# Nanobody mutations at an acylphosphatase interface

The target is an acylphosphatase from Bacteria candidate phyla.

Target sequence: MKRITLVITGLVQGVNFRWRAQEEAEKLGLAGYVRNMPDGTVELVAEGAEDQLNALKEWCCRGPRHANVDRCEEKWVRIDEKSFDSFDIRY

Starting nanobody, numbered sequentially rather than by an antibody scheme: QVQLQESGGGTVQPGGSLKLSCSAAPERTFRILDLGWFRQAPGQEREFVAGISWKNGRAYYADSVKGRFTISRDNAMNAVYLQMNSVKAEDTAVYYCAAIALGLDPDYPTDNDYWGQGTQVTVSS

Computed backbone of the complex, before any changes:
Amino acid sequence: MKRITLVITGLVQGVNFRWRAQEEAEKLGLAGYVRNMPDGTVELVAEGAEDQLNALKEWCCRGPRHANVDRCEEKWVRIDEKSFDSFDIRY
Amino acid sequence: QVQLQESGGGTVQPGGSLKLSCSAAPERTFRILDLGWFRQAPGQEREFVAGISWKNGRAYYADSVKGRFTISRDNAMNAVYLQMNSVKAEDTAVYYCAAIALGLDPDYPTDNDYWGQGTQVTVSS
Repeated sequence: MKRITLVITGLVQGVNFRWRAQEEAEKLGLAGYVRNMPDGTVELVAEGAEDQLNALKEWCCRGPRHANVDRCEEKWVRIDEKSFDSFDIRY
Repeated sequence: QVQLQESGGGTVQPGGSLKLSCSAAPERTFRILDLGWFRQAPGQEREFVAGISWKNGRAYYADSVKGRFTISRDNAMNAVYLQMNSVKAEDTAVYYCAAIALGLDPDYPTDNDYWGQGTQVTVSS
């Protein structure tokens, strides 16, 4: 089981990124959160199987219809226990 | 758009309790995704305090208030409450209600943040 942290840079806030990311994560069976950062980026943290996490990453790095993703940074951590039991939009 | 109105602020002794309220009034084409509380002390940046997801009702908190503050909601009223217990001097701040809301235009949906005007909480002996 792994955790991915994504920091997504570009025209990514106010374009339905958080709602769409929640839908994609739930479809993939992943738990975690997504939030808008004060610096204009979107942060996403997800936990689950590596194949499903890669699928979510690929979606996030493309972004929803009205987003323009300039950069998508990723960090991976192996984990023994889940920290989340759902995928939520957060502050 | 979404309008937010806070109430319940005031002066409270250290170790005491206070309950804040916030009501949200979204326009028909907007849906609340999350309601929460931020605070700002003089000379500081606004900081997150607590939030509650409208989808599943899960509450989440800043580390500095865990175990002392409780957020709750009333879905029918689009309202959120912050129960502040065991308050400390460092809890003195203006407390802002915040909302994350979905704009439901099918061609250009949005997810914007909205803010209330704030309510003062002062912890003093």

All structures and binding outcomes described here are computational estimates, and none has been measured.

## Proline 109 to leucine

The first candidate mutates proline 109 to leucine in the binder's CDR3, where the proline rests against target Asn16. The mutation is predicted to weaken binding, and the candidate cannot be placed reliably on the target. Proline restricts the backbone, so leucine may loosen a loop shape that the interface needs.

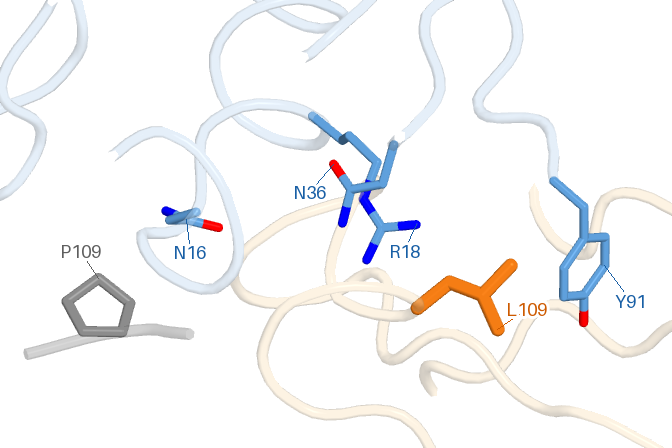
Proline 109 (gray) to leucine (orange), overlaid on the parent pose, with target Asn16, Arg18, Asn36 and Tyr91 in blue. Throughout, dashed lines are the polar contacts of just the one model drawn; the text counts only contacts that most of the models share.

## Glycine 36 to leucine and aspartate 107 to glutamine

Binder Gly36 (CDR1) and Asp107 (CDR3) form backbone hydrogen bonds to target Tyr91 and His66, respectively. Together, the mutations are predicted to be deleterious. No dependable binding geometry emerges. Leucine could crowd the space around Tyr91, but the two effects cannot be separated.

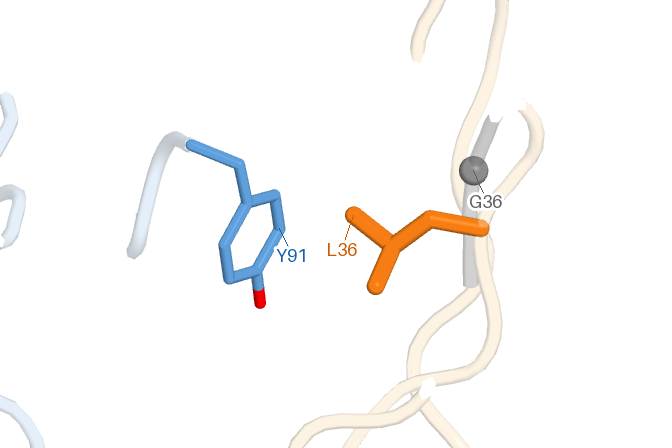
Glycine 36 to leucine, shown with target Tyr91.

## Glycine 51 to aspartate

In CDR2, binder Gly51 only grazes Tyr91, the last residue of the target chain. With aspartate here, the modelled interaction gets much stronger, and this candidate becomes the parent sequence.

Asp51 lies against Tyr91 and hydrogen-bonds to its backbone, probably filling space that glycine leaves empty. Binder Leu33 also reaches target Ile89, and Ser53 engages target Asp88. Meanwhile, Tyr91 loses its backbone hydrogen bonds from binder Asp34 and Gly36 and its packing with Tyr60, so the benefit may reflect a wider rearrangement.

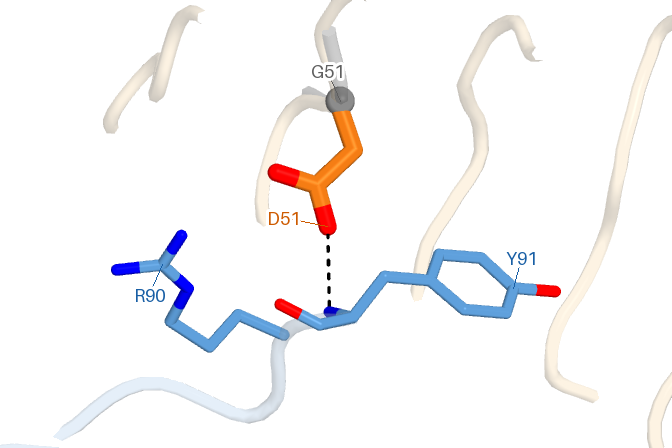
Glycine 51 to aspartate, beside target Arg90 and Tyr91.

## Leucine 33 to phenylalanine

Leu33, in the binder's CDR1, makes nonpolar contacts with target Trp19 and Ile89. Phenylalanine is predicted to weaken binding sharply. The resulting complex is too uncertain to interpret, although a larger, rigid ring may fit poorly between these helix and strand residues.

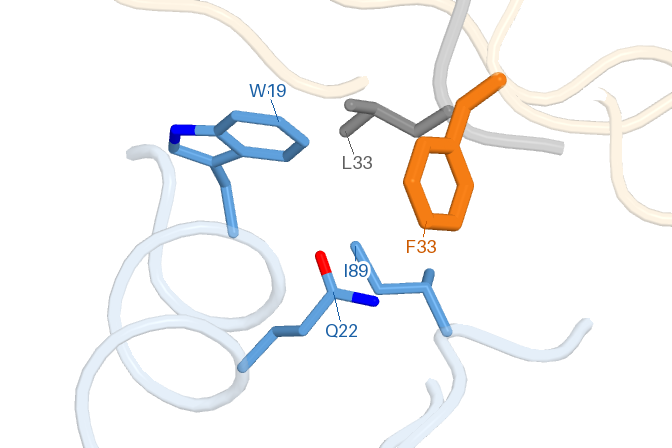
Leucine 33 to phenylalanine, with target Trp19, Gln22 and Ile89.

## Tyrosine 60 to arginine and glycine 103 to arginine

Binder Tyr60 (CDR2) hydrogen-bonds to target Asp88 and leans on Arg90, while Gly103 (CDR3) has no consistent target contact. The pair of mutations is predicted to be beneficial, and both enter the parent sequence.

Arg60 stays against Arg90 despite their like charges, and Arg103 finds no lasting partner. Binder Asp34 and Ala98 gain hydrogen bonds to Tyr91, and Ile100 gains contact with Arg90. The Asp51 hydrogen bond disappears, as do the contacts of binder Leu33 with Ile89 and Phe48 with Tyr91. The arginines' own contacts do not explain the improvement, and neither can be credited alone.

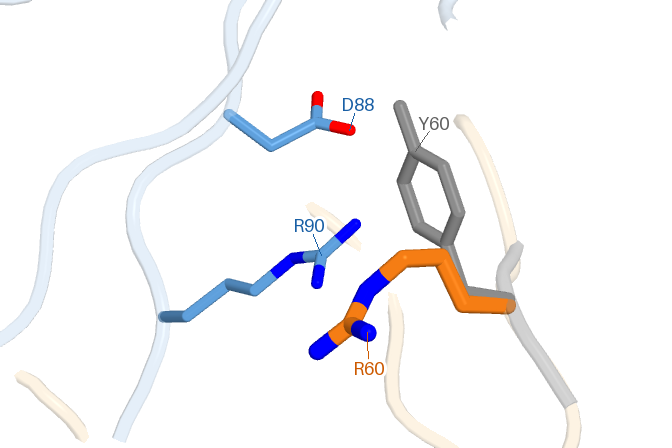
Tyrosine 60 to arginine near target Asp88 and Arg90, with the earlier binder overlaid on the new pose.

## Isoleucine 100 to methionine

Ile100, in the binder's CDR3, nestles against target Ile89, Arg90 and Tyr91. Its mutation to methionine is predicted to be strongly deleterious.

Met100 keeps Ile89 and Tyr91 but loses Arg90, and binder Leu102 parts from target Trp19. New contacts of binder Pro109 with His66 and Asp113 with Tyr91 evidently do not compensate. Isoleucine's compact, branched shape probably suits this site better than a longer, flexible chain.

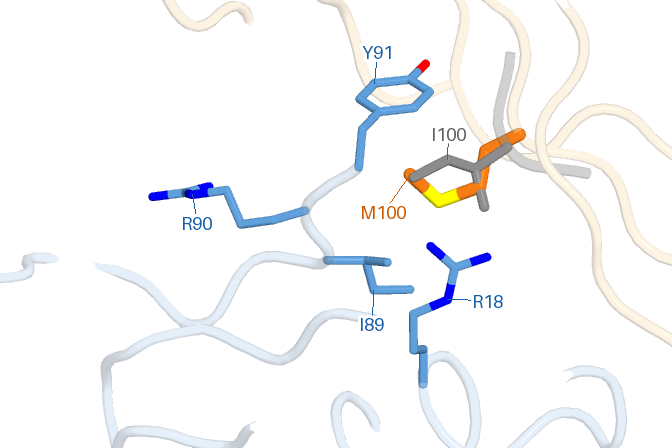
Isoleucine 100 to methionine, among target Arg18, Ile89, Arg90 and Tyr91.

## Aspartate 113 to methionine

Binder Asp113 (CDR3) forms a salt bridge with Arg18 on a target helix. The modelled interaction gets much weaker with methionine, and the binder's position becomes uncertain. A likely cause is that the neutral side chain cannot balance the arginine's charge.

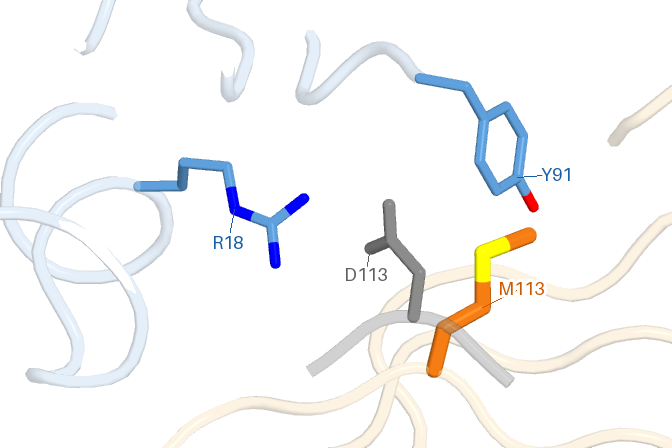
Aspartate 113 to methionine, with target Arg18 and Tyr91.

## Threonine 110 to tyrosine

Thr110 of the binder's CDR3 sits against Gly14 in a target loop. Tyrosine is predicted to strengthen binding and is carried forward.

The new ring only brushes Gly14 and Asn16, so the benefit may be indirect, through a resettling of CDR3. Binder Asp111 now touches Gly14, Asp113 touches Tyr91, and Pro109 meets His66, which loses its contacts with binder Asp107 and Tyr108.

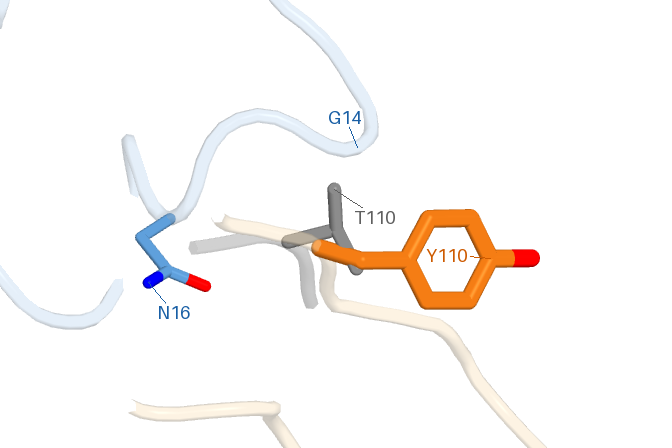
Threonine 110 to tyrosine, next to target Gly14 and Asn16.

## Glycine 57 to asparagine

Binder Gly57 lies in CDR2 without a persistent target contact. Mutation to asparagine is predicted to be neutral, and the parent sequence keeps glycine. Asn57 also stays clear of the target, which probably explains the tolerance, although binder Trp115 registers a contact with target Tyr91.

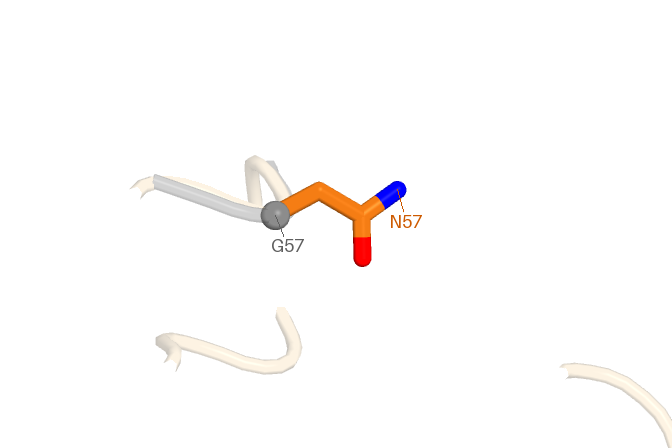
Glycine 57 to asparagine, with no target residue close enough to be drawn.

## Isoleucine 100 to phenylalanine

This candidate places an aromatic ring at binder position 100, where isoleucine contacts target Ile89, Arg90 and Tyr91. Phenylalanine is predicted to weaken binding greatly and yields no trustworthy model of the complex. Taken with methionine, this suggests that the site selects for shape and that hydrophobicity alone is insufficient.

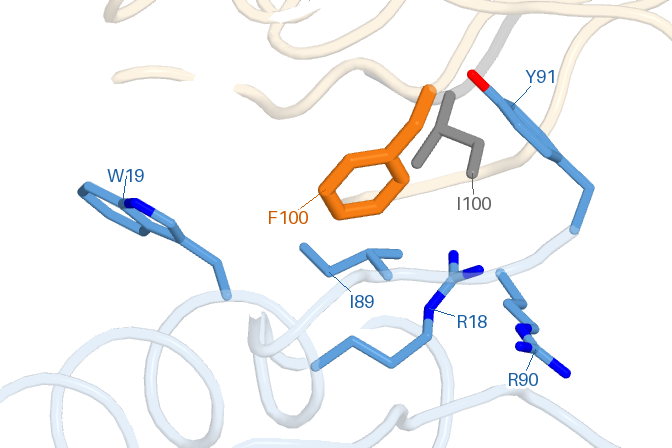
Isoleucine 100 to phenylalanine, among target Arg18, Trp19, Ile89, Arg90 and Tyr91.

## Leucine 102 to asparagine

Binder Leu102 (CDR3) touches both Asn16 and Trp19 of the target. With asparagine, the modelled interaction gets stronger, and the mutation joins the parent sequence.

Asn102 remains against Asn16 and adds a hydrogen bond to it. It gives up Trp19, which gains a contact from binder Arg31. An amide probably complements the polar Asn16 better than leucine's hydrocarbon does.

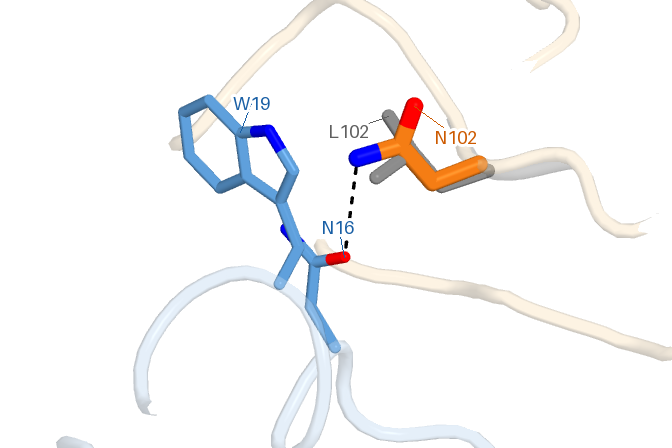
Leucine 102 to asparagine, with target Asn16 and Trp19.

## Aspartate 111 to serine

Binder Asp111 (CDR3) hydrogen-bonds to the backbone of target Gly14, Val15 and Asn16 and forms a salt bridge with Arg18. Serine is predicted to be highly deleterious, leaving the binding mode unresolved. A carboxylate can accept hydrogen bonds from successive backbone amides while pairing with arginine, a role that a short, neutral hydroxyl is unlikely to fill.

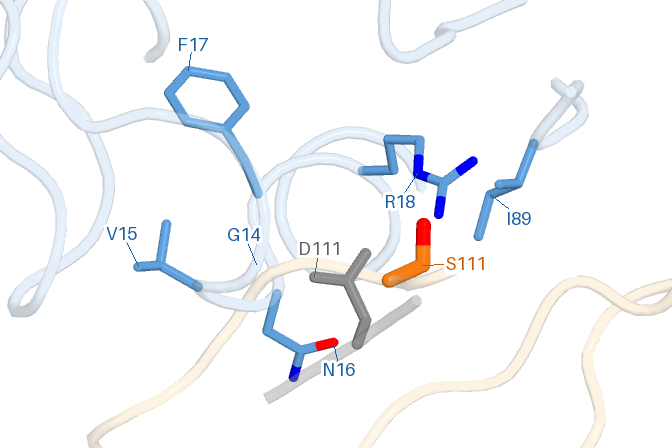
Aspartate 111 to serine, overlaid on the parent pose, with target Gly14 through Arg18 and Ile89.

## Tyrosine 110 to aspartate and asparagine 112 to serine

Both CDR3 residues contact the target only lightly, Tyr110 at Gly14 and Asn16, and Asn112 at Arg18. The double mutation is predicted to weaken binding substantially, and no reliable pose is obtained. Those faint contacts do not account for so large a loss. Either mutation might disturb binder Asp111, which lies between them.

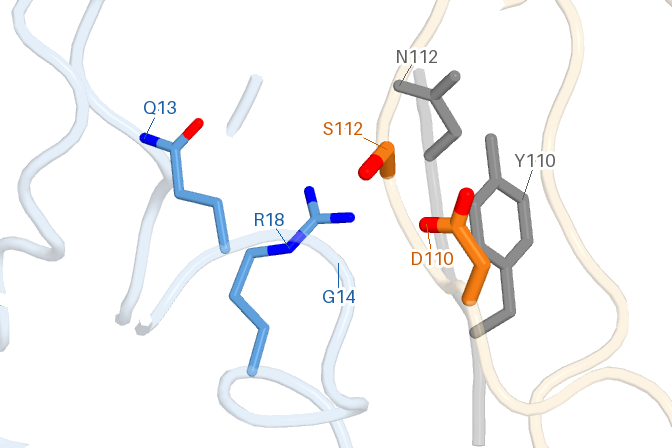
Tyrosine 110 to aspartate and asparagine 112 to serine, with target Gln13, Gly14 and Arg18.

## Aspartate 34 to threonine

Asp34, in the binder's CDR1, both hydrogen-bonds to target Tyr91 and presses against it. The modelled interaction gets weaker with threonine. Thr34 retains a hydrogen bond but loses the close packing, while binder Ile100 picks up target Arg18. Aspartate's shape or charge therefore seems to contribute beyond the hydrogen bond itself.

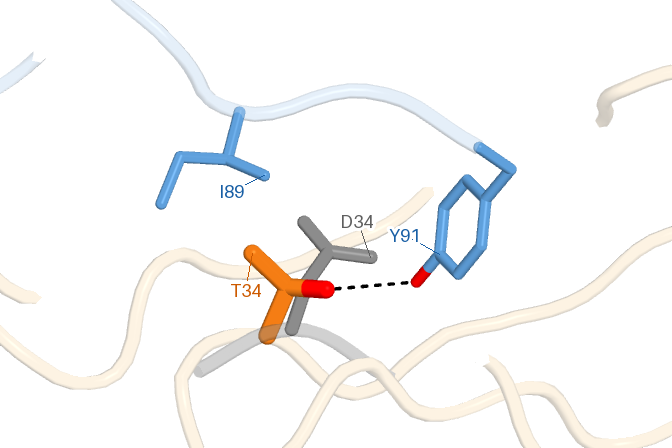
Aspartate 34 to threonine, beside target Ile89 and Tyr91.

## Serine 53 to alanine and aspartate 111 to arginine

Binder Ser53 (CDR2) has no stable target contact in the current parent sequence, whereas Asp111 engages the Gly14–Asn16 backbone and Arg18. This combination is predicted to be severely deleterious, and the nanobody's placement is unreliable.

Arginine brings bulk and positive charge to a site that appears to prefer an anion. The serine result shows that losing Asp111 can alone cause a large predicted loss, although Ala53 may also contribute.

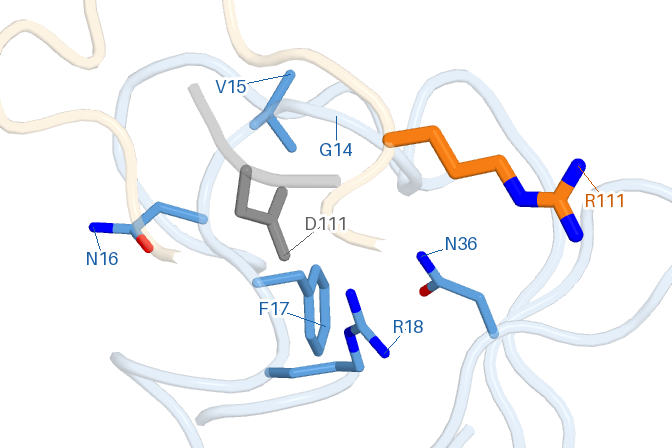
Aspartate 111 to arginine, overlaid on the parent pose, with target Gly14 through Arg18 and Asn36.

## Arginine 58 to histidine

Binder Arg58 (CDR2) forms a salt bridge with target Asp85. Histidine is predicted to be neutral, so the parent sequence is unchanged. His58 hydrogen-bonds to target Asp88 instead, suggesting that one polar contact can replace another along this acidic stretch.

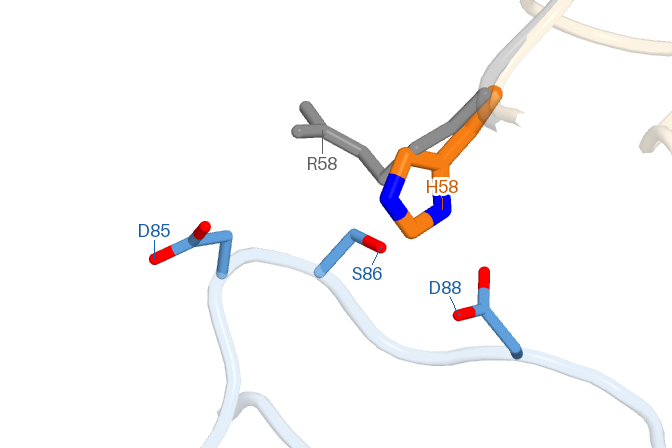
Arginine 58 to histidine, near target Asp85, Ser86 and Asp88.

## Final design and target preferences

The best design overall combines glycine 51 to aspartate, tyrosine 60 to arginine, leucine 102 to asparagine, glycine 103 to arginine and threonine 110 to tyrosine. Its interface is modelled with confidence, and it is predicted to bind much more strongly than the starting nanobody.

Final sequence: QVQLQESGGGTVQPGGSLKLSCSAAPERTFRILDLGWFRQAPGQEREFVADISWKNGRARYADSVKGRFTISRDNAMNAVYLQMNSVKAEDTAVYYCAAIANRLDPDYPYDNDYWGQGTQVTVSS

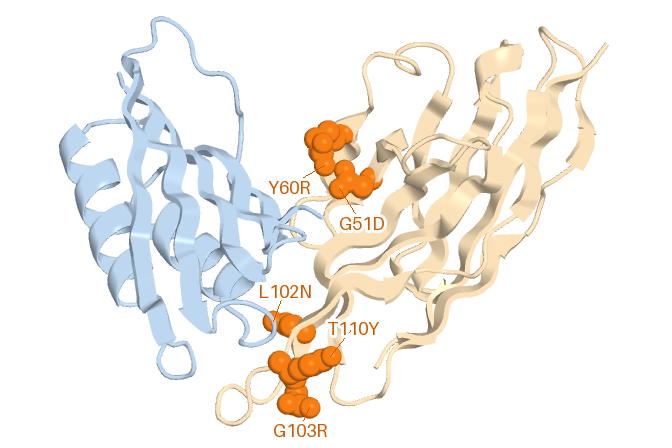
The final complex, with the target pale blue, the binder pale orange and the mutated side chains as orange spheres.

At the target's Gly14–Arg18 segment, the predictions favor acidic and polar partners: binder Asp111 for the backbone and Arg18, Asp113 for Arg18, and Asn102 for Asn16. They also favor proline at binder position 109 and tyrosine over threonine at 110, possibly for their effects on loop shape.

At target Ile89–Tyr91, the predictions favor a close fit, with branched Ile100 and aspartates at binder positions 34 and 51. Binder Phe38, Ala98, Asp113 and Trp115 complete the surroundings of Tyr91. Target Trp19 is met by binder Arg31 and Leu33, where leucine is preferred to phenylalanine. Binder Lys55 pairs with target Glu26 but is untested, and Arg60 and Arg103 are supported only as a pair.

The predictions tolerate asparagine at binder position 57 and histidine at 58. They disfavor removing the negative charge at 111 or 113, putting aromatic bulk at 33 or 100, and replacing Ile100 with flexible methionine.